A minibinder against 3-hydroxyacyl-CoA dehydrogenase type-2

The surface this binder covers on 3-hydroxyacyl-CoA dehydrogenase type-2 is an exposed strand edge, flanked by helices and loops. The 67-residue binder lays its third strand along that edge and rests its helix on the largely hydrophobic patch beside it. All structures and effects on binding here come from computation, not experiment.

Target sequence: MIRLSAEEMMNNEPDEGGERGVIINTASVAAFEGQIGQVAYSASKGAVVGMTLPIARDLARHGIRVNTVAPGLFLTPLLEGLPEKVQNALAKSVPFPNRLGDPSDYAHMVAAIIENPMMNGEVVRIDGAIRMQP

Starting binder: QSSVTIRSSPEGPSFKLRHKGKTFAIYPVDDDDDDDDDDEDERLIMRFLIELAKEAAKELAARFERQ

Each variant places one or more replacements in the incumbent, the best binder so far.

Variant 1. Glu51Arg changes a helix residue that hydrogen-bonds to target Thr76 and the Leu78 backbone, while lying against Pro77. With it in place, the binder is predicted to underperform the starting design. No reliable pose emerges, but a carboxylate can accept hydrogen bonds from this loop, and arginine, a donor, probably cannot stand in.

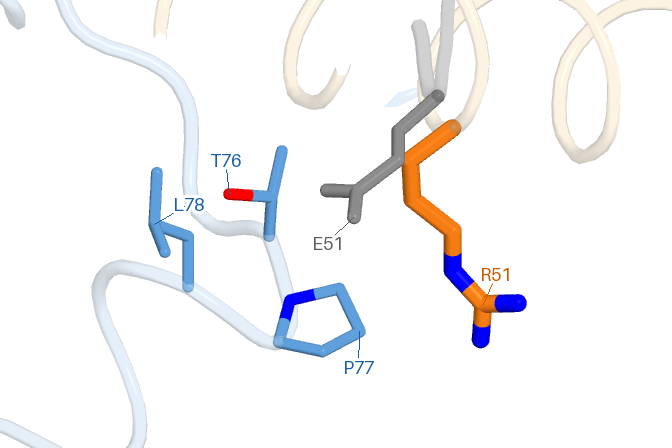
Glu51Arg beside target Thr76, Pro77 and Leu78, with the old side chain gray, the new one orange and target residues blue. The close-ups each come from a single predicted structure, whose polar contacts are dashed; the text goes by what most predictions agree on, which may be fewer bonds.

Variant 2. Ala25Pro falls in the third strand, where the alanine backbone pairs with target Val22 and Ile24. When you put it in, predicted affinity falls. The complex cannot be modelled with confidence. Proline lacks an amide hydrogen, so it likely interrupts the strand pairing.

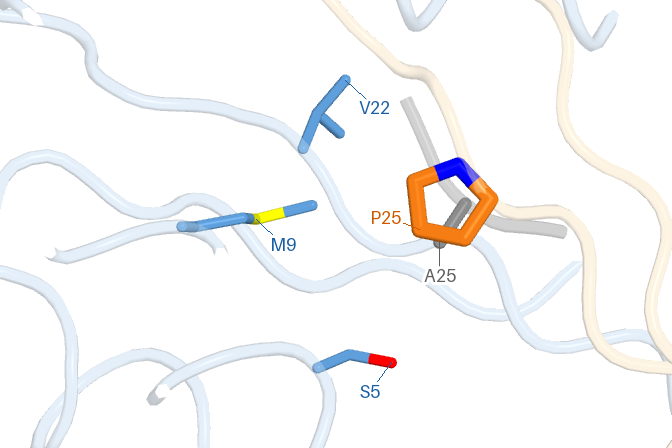
Ala25Pro with target Ser5, Met9 and Val22.

Variant 3. Tyr27Arg replaces a strand residue that packs against target Met1, Ile2, Ser5 and Ile23, hydrogen-bonding to Ser5 and the Met1 backbone. The result is a predicted affinity gain, and this becomes the incumbent. Arginine preserves the backbone pairing with target Ile24 and Thr26, gives up Ser5 and adds a hydrogen bond to Asn25. That extra tie to the target strand may explain the gain.

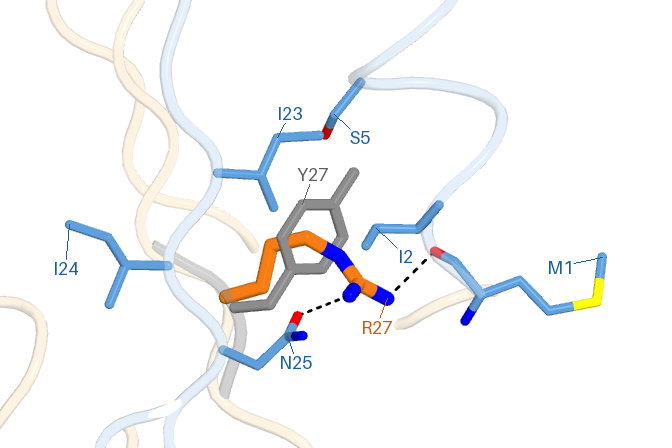
Tyr27Arg among target Met1, Ile2, Ser5, Ile23 and Asn25.

Variant 4. Ala56Val enlarges a helix residue seated against target Tyr106 and Ala107. This binder is predicted to fall far short of the incumbent. Valine also reaches target Val110, but binder Ile26 loses that same partner, and binder Thr23 and Arg27 shed packing too. I suspect the branched side chain wedges apart a close fit.

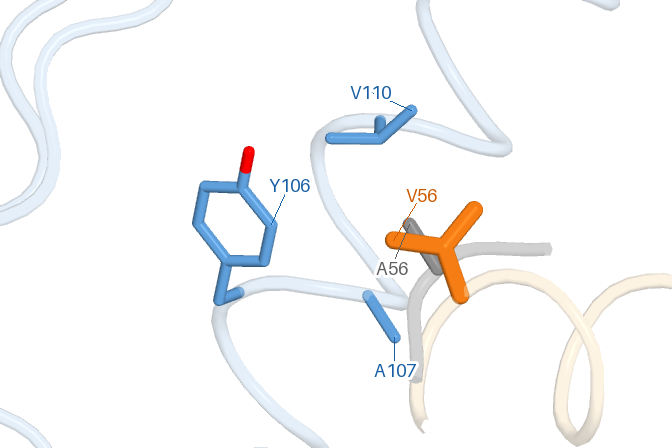
Ala56Val against target Tyr106, Ala107 and Val110.

Variant 5. Arg47Lys alters a helix residue leaning on target Leu78. When you make the swap, predicted affinity holds. Lysine meets the same leucine, suggesting that either aliphatic stem will serve.

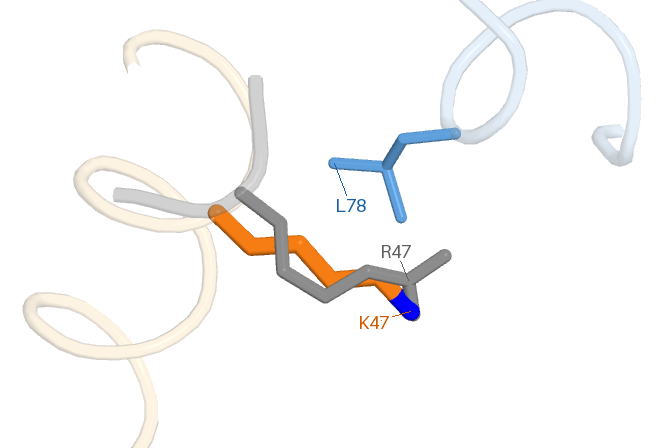
Arg47Lys beside target Leu78.

Variant 6. Lys22Glu, Phe24Tyr and Ile26Tyr all lie in the third strand. The lysine forms salt bridges with target Asp15 and Glu19, the phenylalanine covers Val22 and Ile114, and the isoleucine touches Val110. Together they give a large predicted loss, with no dependable pose. Charge repulsion and crowding by polar tyrosines are both plausible, but their effects cannot be separated.

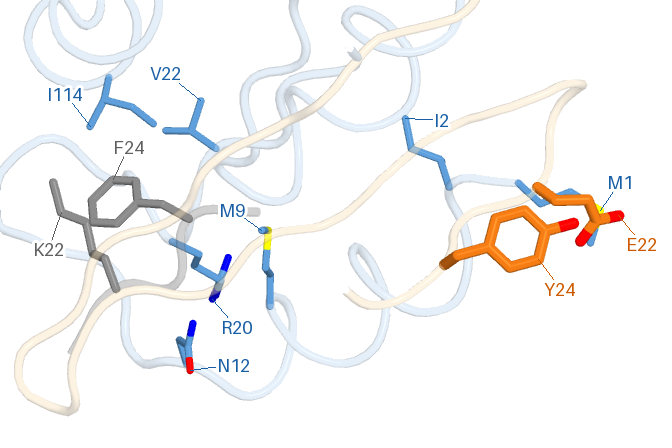
Lys22Glu and Phe24Tyr, laid onto the earlier design's pose, with target residues including Asn12, Arg20, Val22 and Ile114.

Variant 7. Val29Glu and Asp31Ile change the loop, and Leu44Phe the helix. In the incumbent, the valine contacts target Asn25 and Val48, the aspartate Ser44 and Lys45, and the leucine Leu78. With these in place, the binder is predicted to underperform. Glu29 keeps its backbone bond to target Thr26 but loses Val48, Ile31 only grazes Lys45, and Phe44 adds Leu79. Binder Arg27 also loses its hydrogen bond to target Asn25, so a loosened strand end may be the cost.

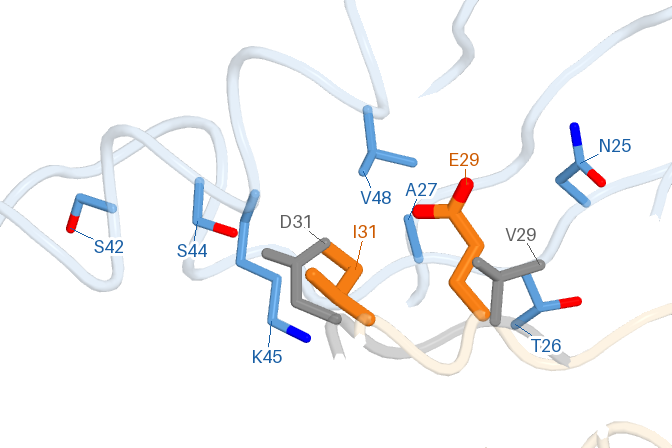
Val29Glu and Asp31Ile near target Asn25, Thr26, Ser44, Lys45 and Val48.

Variant 8. Arg63His, late in the helix, replaces a residue that touches target Ala111 and forms a salt bridge with Glu115. When you introduce it, computed affinity stays about level. Histidine hydrogen-bonds to that glutamate and binder Phe64 now packs against it, which may compensate.

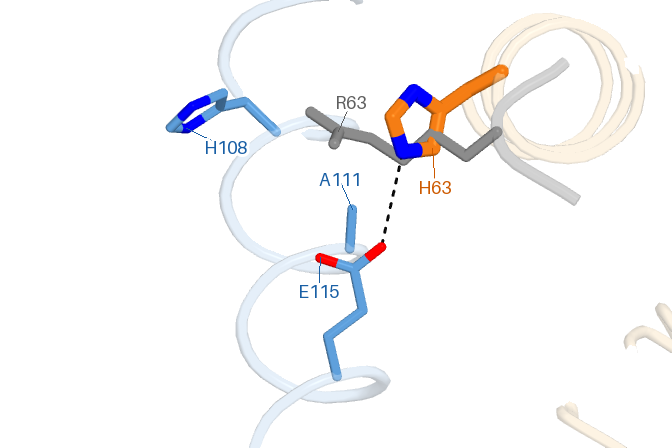
Arg63His with target His108, Ala111 and Glu115.

Variant 9. Glu11Gly removes a loop side chain resting on target Met1 and Leu4. The prediction is parity. Glycine merely brushes Met1, so those contacts probably contribute little.

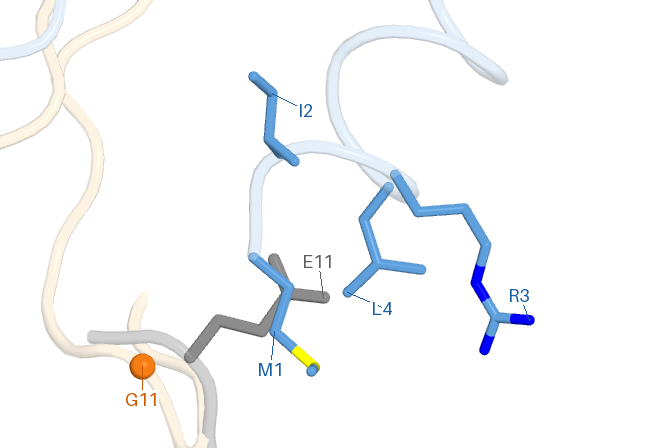
Glu11Gly near target Met1, Ile2, Arg3 and Leu4.

Variant 10. Ala53Val enlarges a helix residue that scarcely reaches target Tyr106. With it in place, the binder is predicted to match the incumbent. Valine packs against target Thr26 and Tyr106, while binder Leu60 loses target Ile114. There seems to be room here, but filling it brings no net benefit.

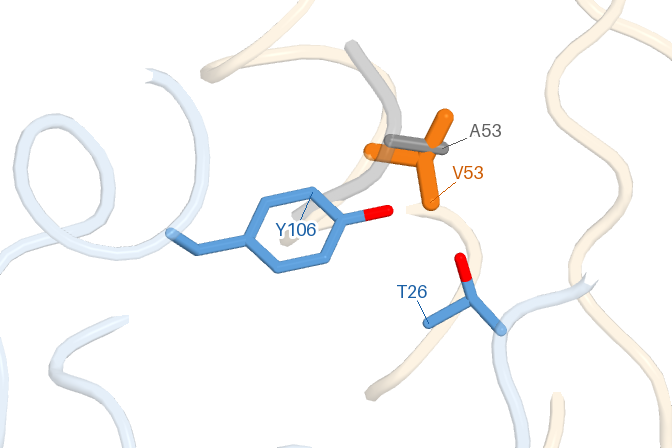
Ala53Val with target Thr26 and Tyr106.

Variant 11. Ile26Lys comes with Asp41Leu and Ala56Gly. The strand isoleucine meets target Val110; in the helix, the aspartate has no steady partner and the alanine sits on target Tyr106 and Ala107. When you put these in, predicted affinity falls steeply. No trustworthy pose remains. Burying a charge could be responsible, as could glycine's loss of packing and helix stability.

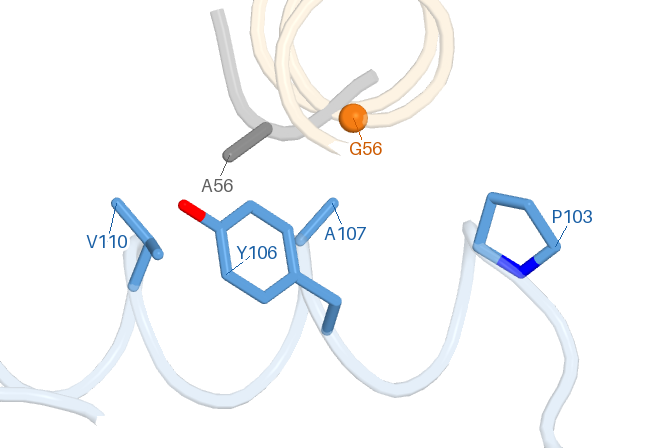
Ala56Gly with target Pro103, Tyr106, Ala107 and Val110.

Variant 12. Lys16Tyr and Lys22Arg change the strands, and Asp33Glu the loop. Binder Lys16 forms a salt bridge with target Glu8, Lys22 does so with Asp15 and Glu19, and Asp33 has no lasting contact. The outcome is predicted parity. Tyrosine touches target Glu8 and hydrogen-bonds to Ser5, arginine keeps the Asp15 bridge, and glutamate reaches Gly46. The new contacts may roughly offset the lost ones.

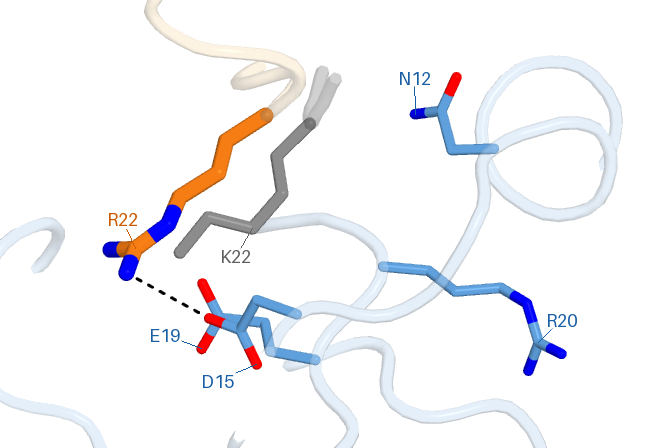
Lys22Arg near target Asn12, Asp15, Glu19 and Arg20.

Variant 13. Ala25Ile returns to the strand residue paired with target Val22 and Ile24. With it in place, the binder is predicted to outperform the incumbent, and succeeds it. Isoleucine keeps the pairing and adds packing against target Ser5 and Met9, while binder Val29 gains a backbone bond to target Ser28. Unlike proline, it suits a strand, and it likely fills space beside the target helix.

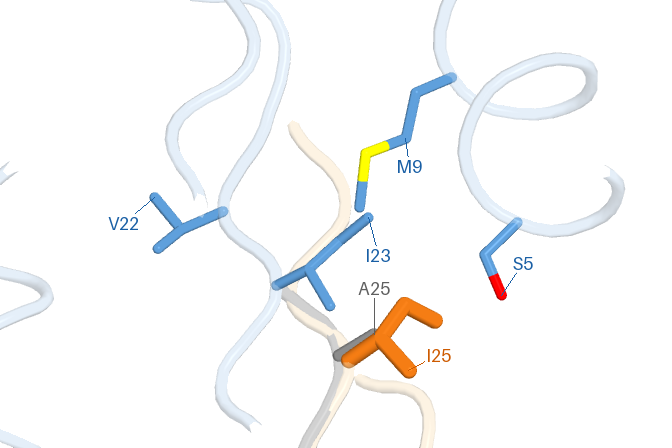
Ala25Ile with target Ser5, Met9, Val22 and Ile23.

Variant 14. Ser9Val changes a loop residue touching target Met1. When you add it, predicted affinity holds. Valine finds no consistent partner, again suggesting that this loop matters little.

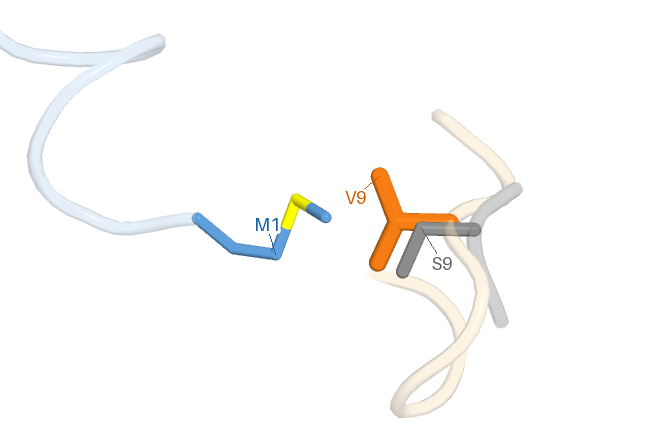
Ser9Val near target Met1.

Variant 15. Phe24Ile replaces the strand's ring over target Val22 and Ile114. The computed result is parity. Isoleucine keeps both contacts, so a hydrophobic side chain apparently suffices. Nearby, binder Lys22 loses target Asp15, bonds to the Ile114 backbone and approaches the like-charged Arg65.

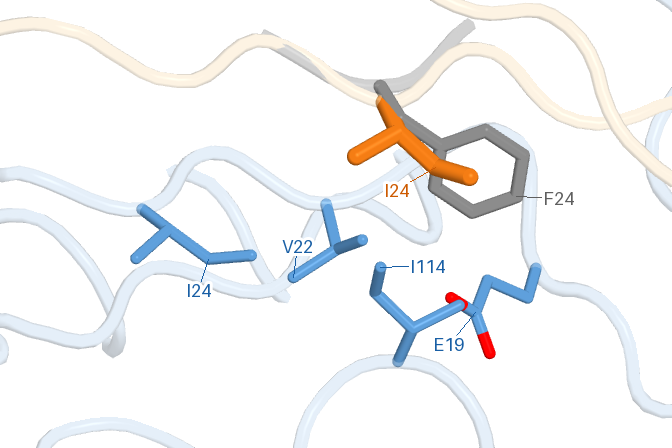
Phe24Ile with target Glu19, Val22, Ile24 and Ile114.

Variant 16. Asp32Trp in the loop joins Glu55Tyr and Glu59Gln in the helix. The old residues respectively graze target Ala30, rest on Pro103 and touch Ala107. With these in place, the binder is predicted to outperform the incumbent, and all are kept. Tyrosine spreads across target Pro103, Ser104 and Ala107, glutamine stays on Ala107, and tryptophan only skims Ser42. Broader helix packing could help, as could reduced negative charge, but no replacement is tested alone.

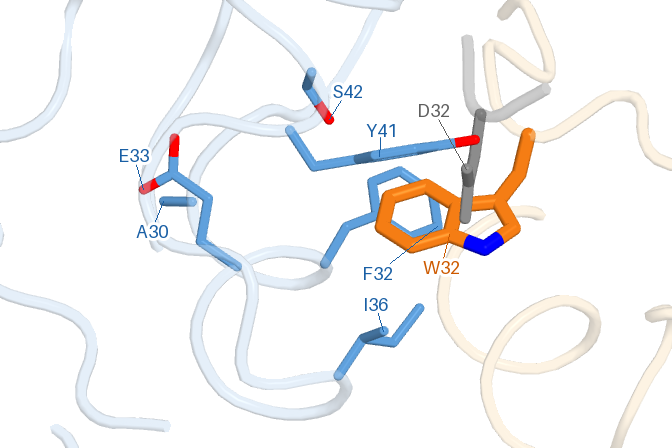
Asp32Trp near target Ala30, Phe32, Glu33, Tyr41 and Ser42.

The best design overall is variant 16, which carries Tyr27Arg, Ala25Ile, Asp32Trp, Glu55Tyr and Glu59Gln. It is predicted to bind far better than the start, and its interface is confidently modelled.

Final binder: QSSVTIRSSPEGPSFKLRHKGKTFIIRPVDDWDDDDDDDEDERLIMRFLIELAKYAAKQLAARFERQ

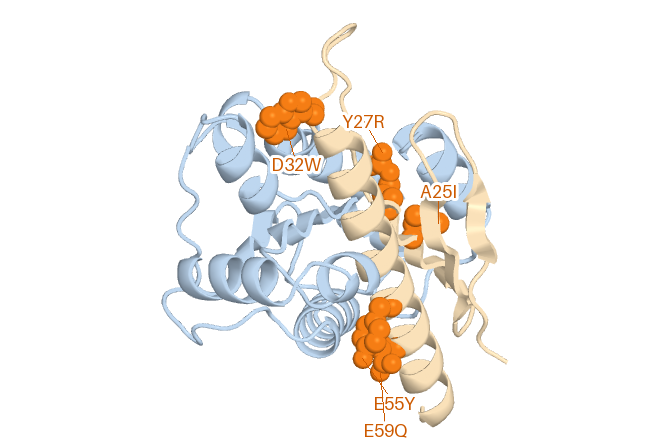
The final complex, with the target pale blue, the binder pale orange and side chains that differ from the start as orange spheres.

Against this target, the predictions favor a strand paired along target Arg20 to Thr26, with side chains that reinforce it. On the binder, that means isoleucine at 25, arginine at 27, and probably a positive charge at 22 and hydrophobic residues at 24, 26 and 29. In the helix they favor glutamate at 51 and a small alanine at 56. Binder Phe48, Leu49, Leu52 and Leu60 supply hydrophobic packing, though none is varied, and Trp32, Tyr55 and Gln59 are supported only as a set. Positions 9, 11, 47, 53 and 63 tolerate the replacements tried. The predictions argue against proline in the paired strand, charge reversal at 51 and added bulk at 56, and, less certainly, against an acid at 22 or polar groups at the strand's hydrophobic contacts.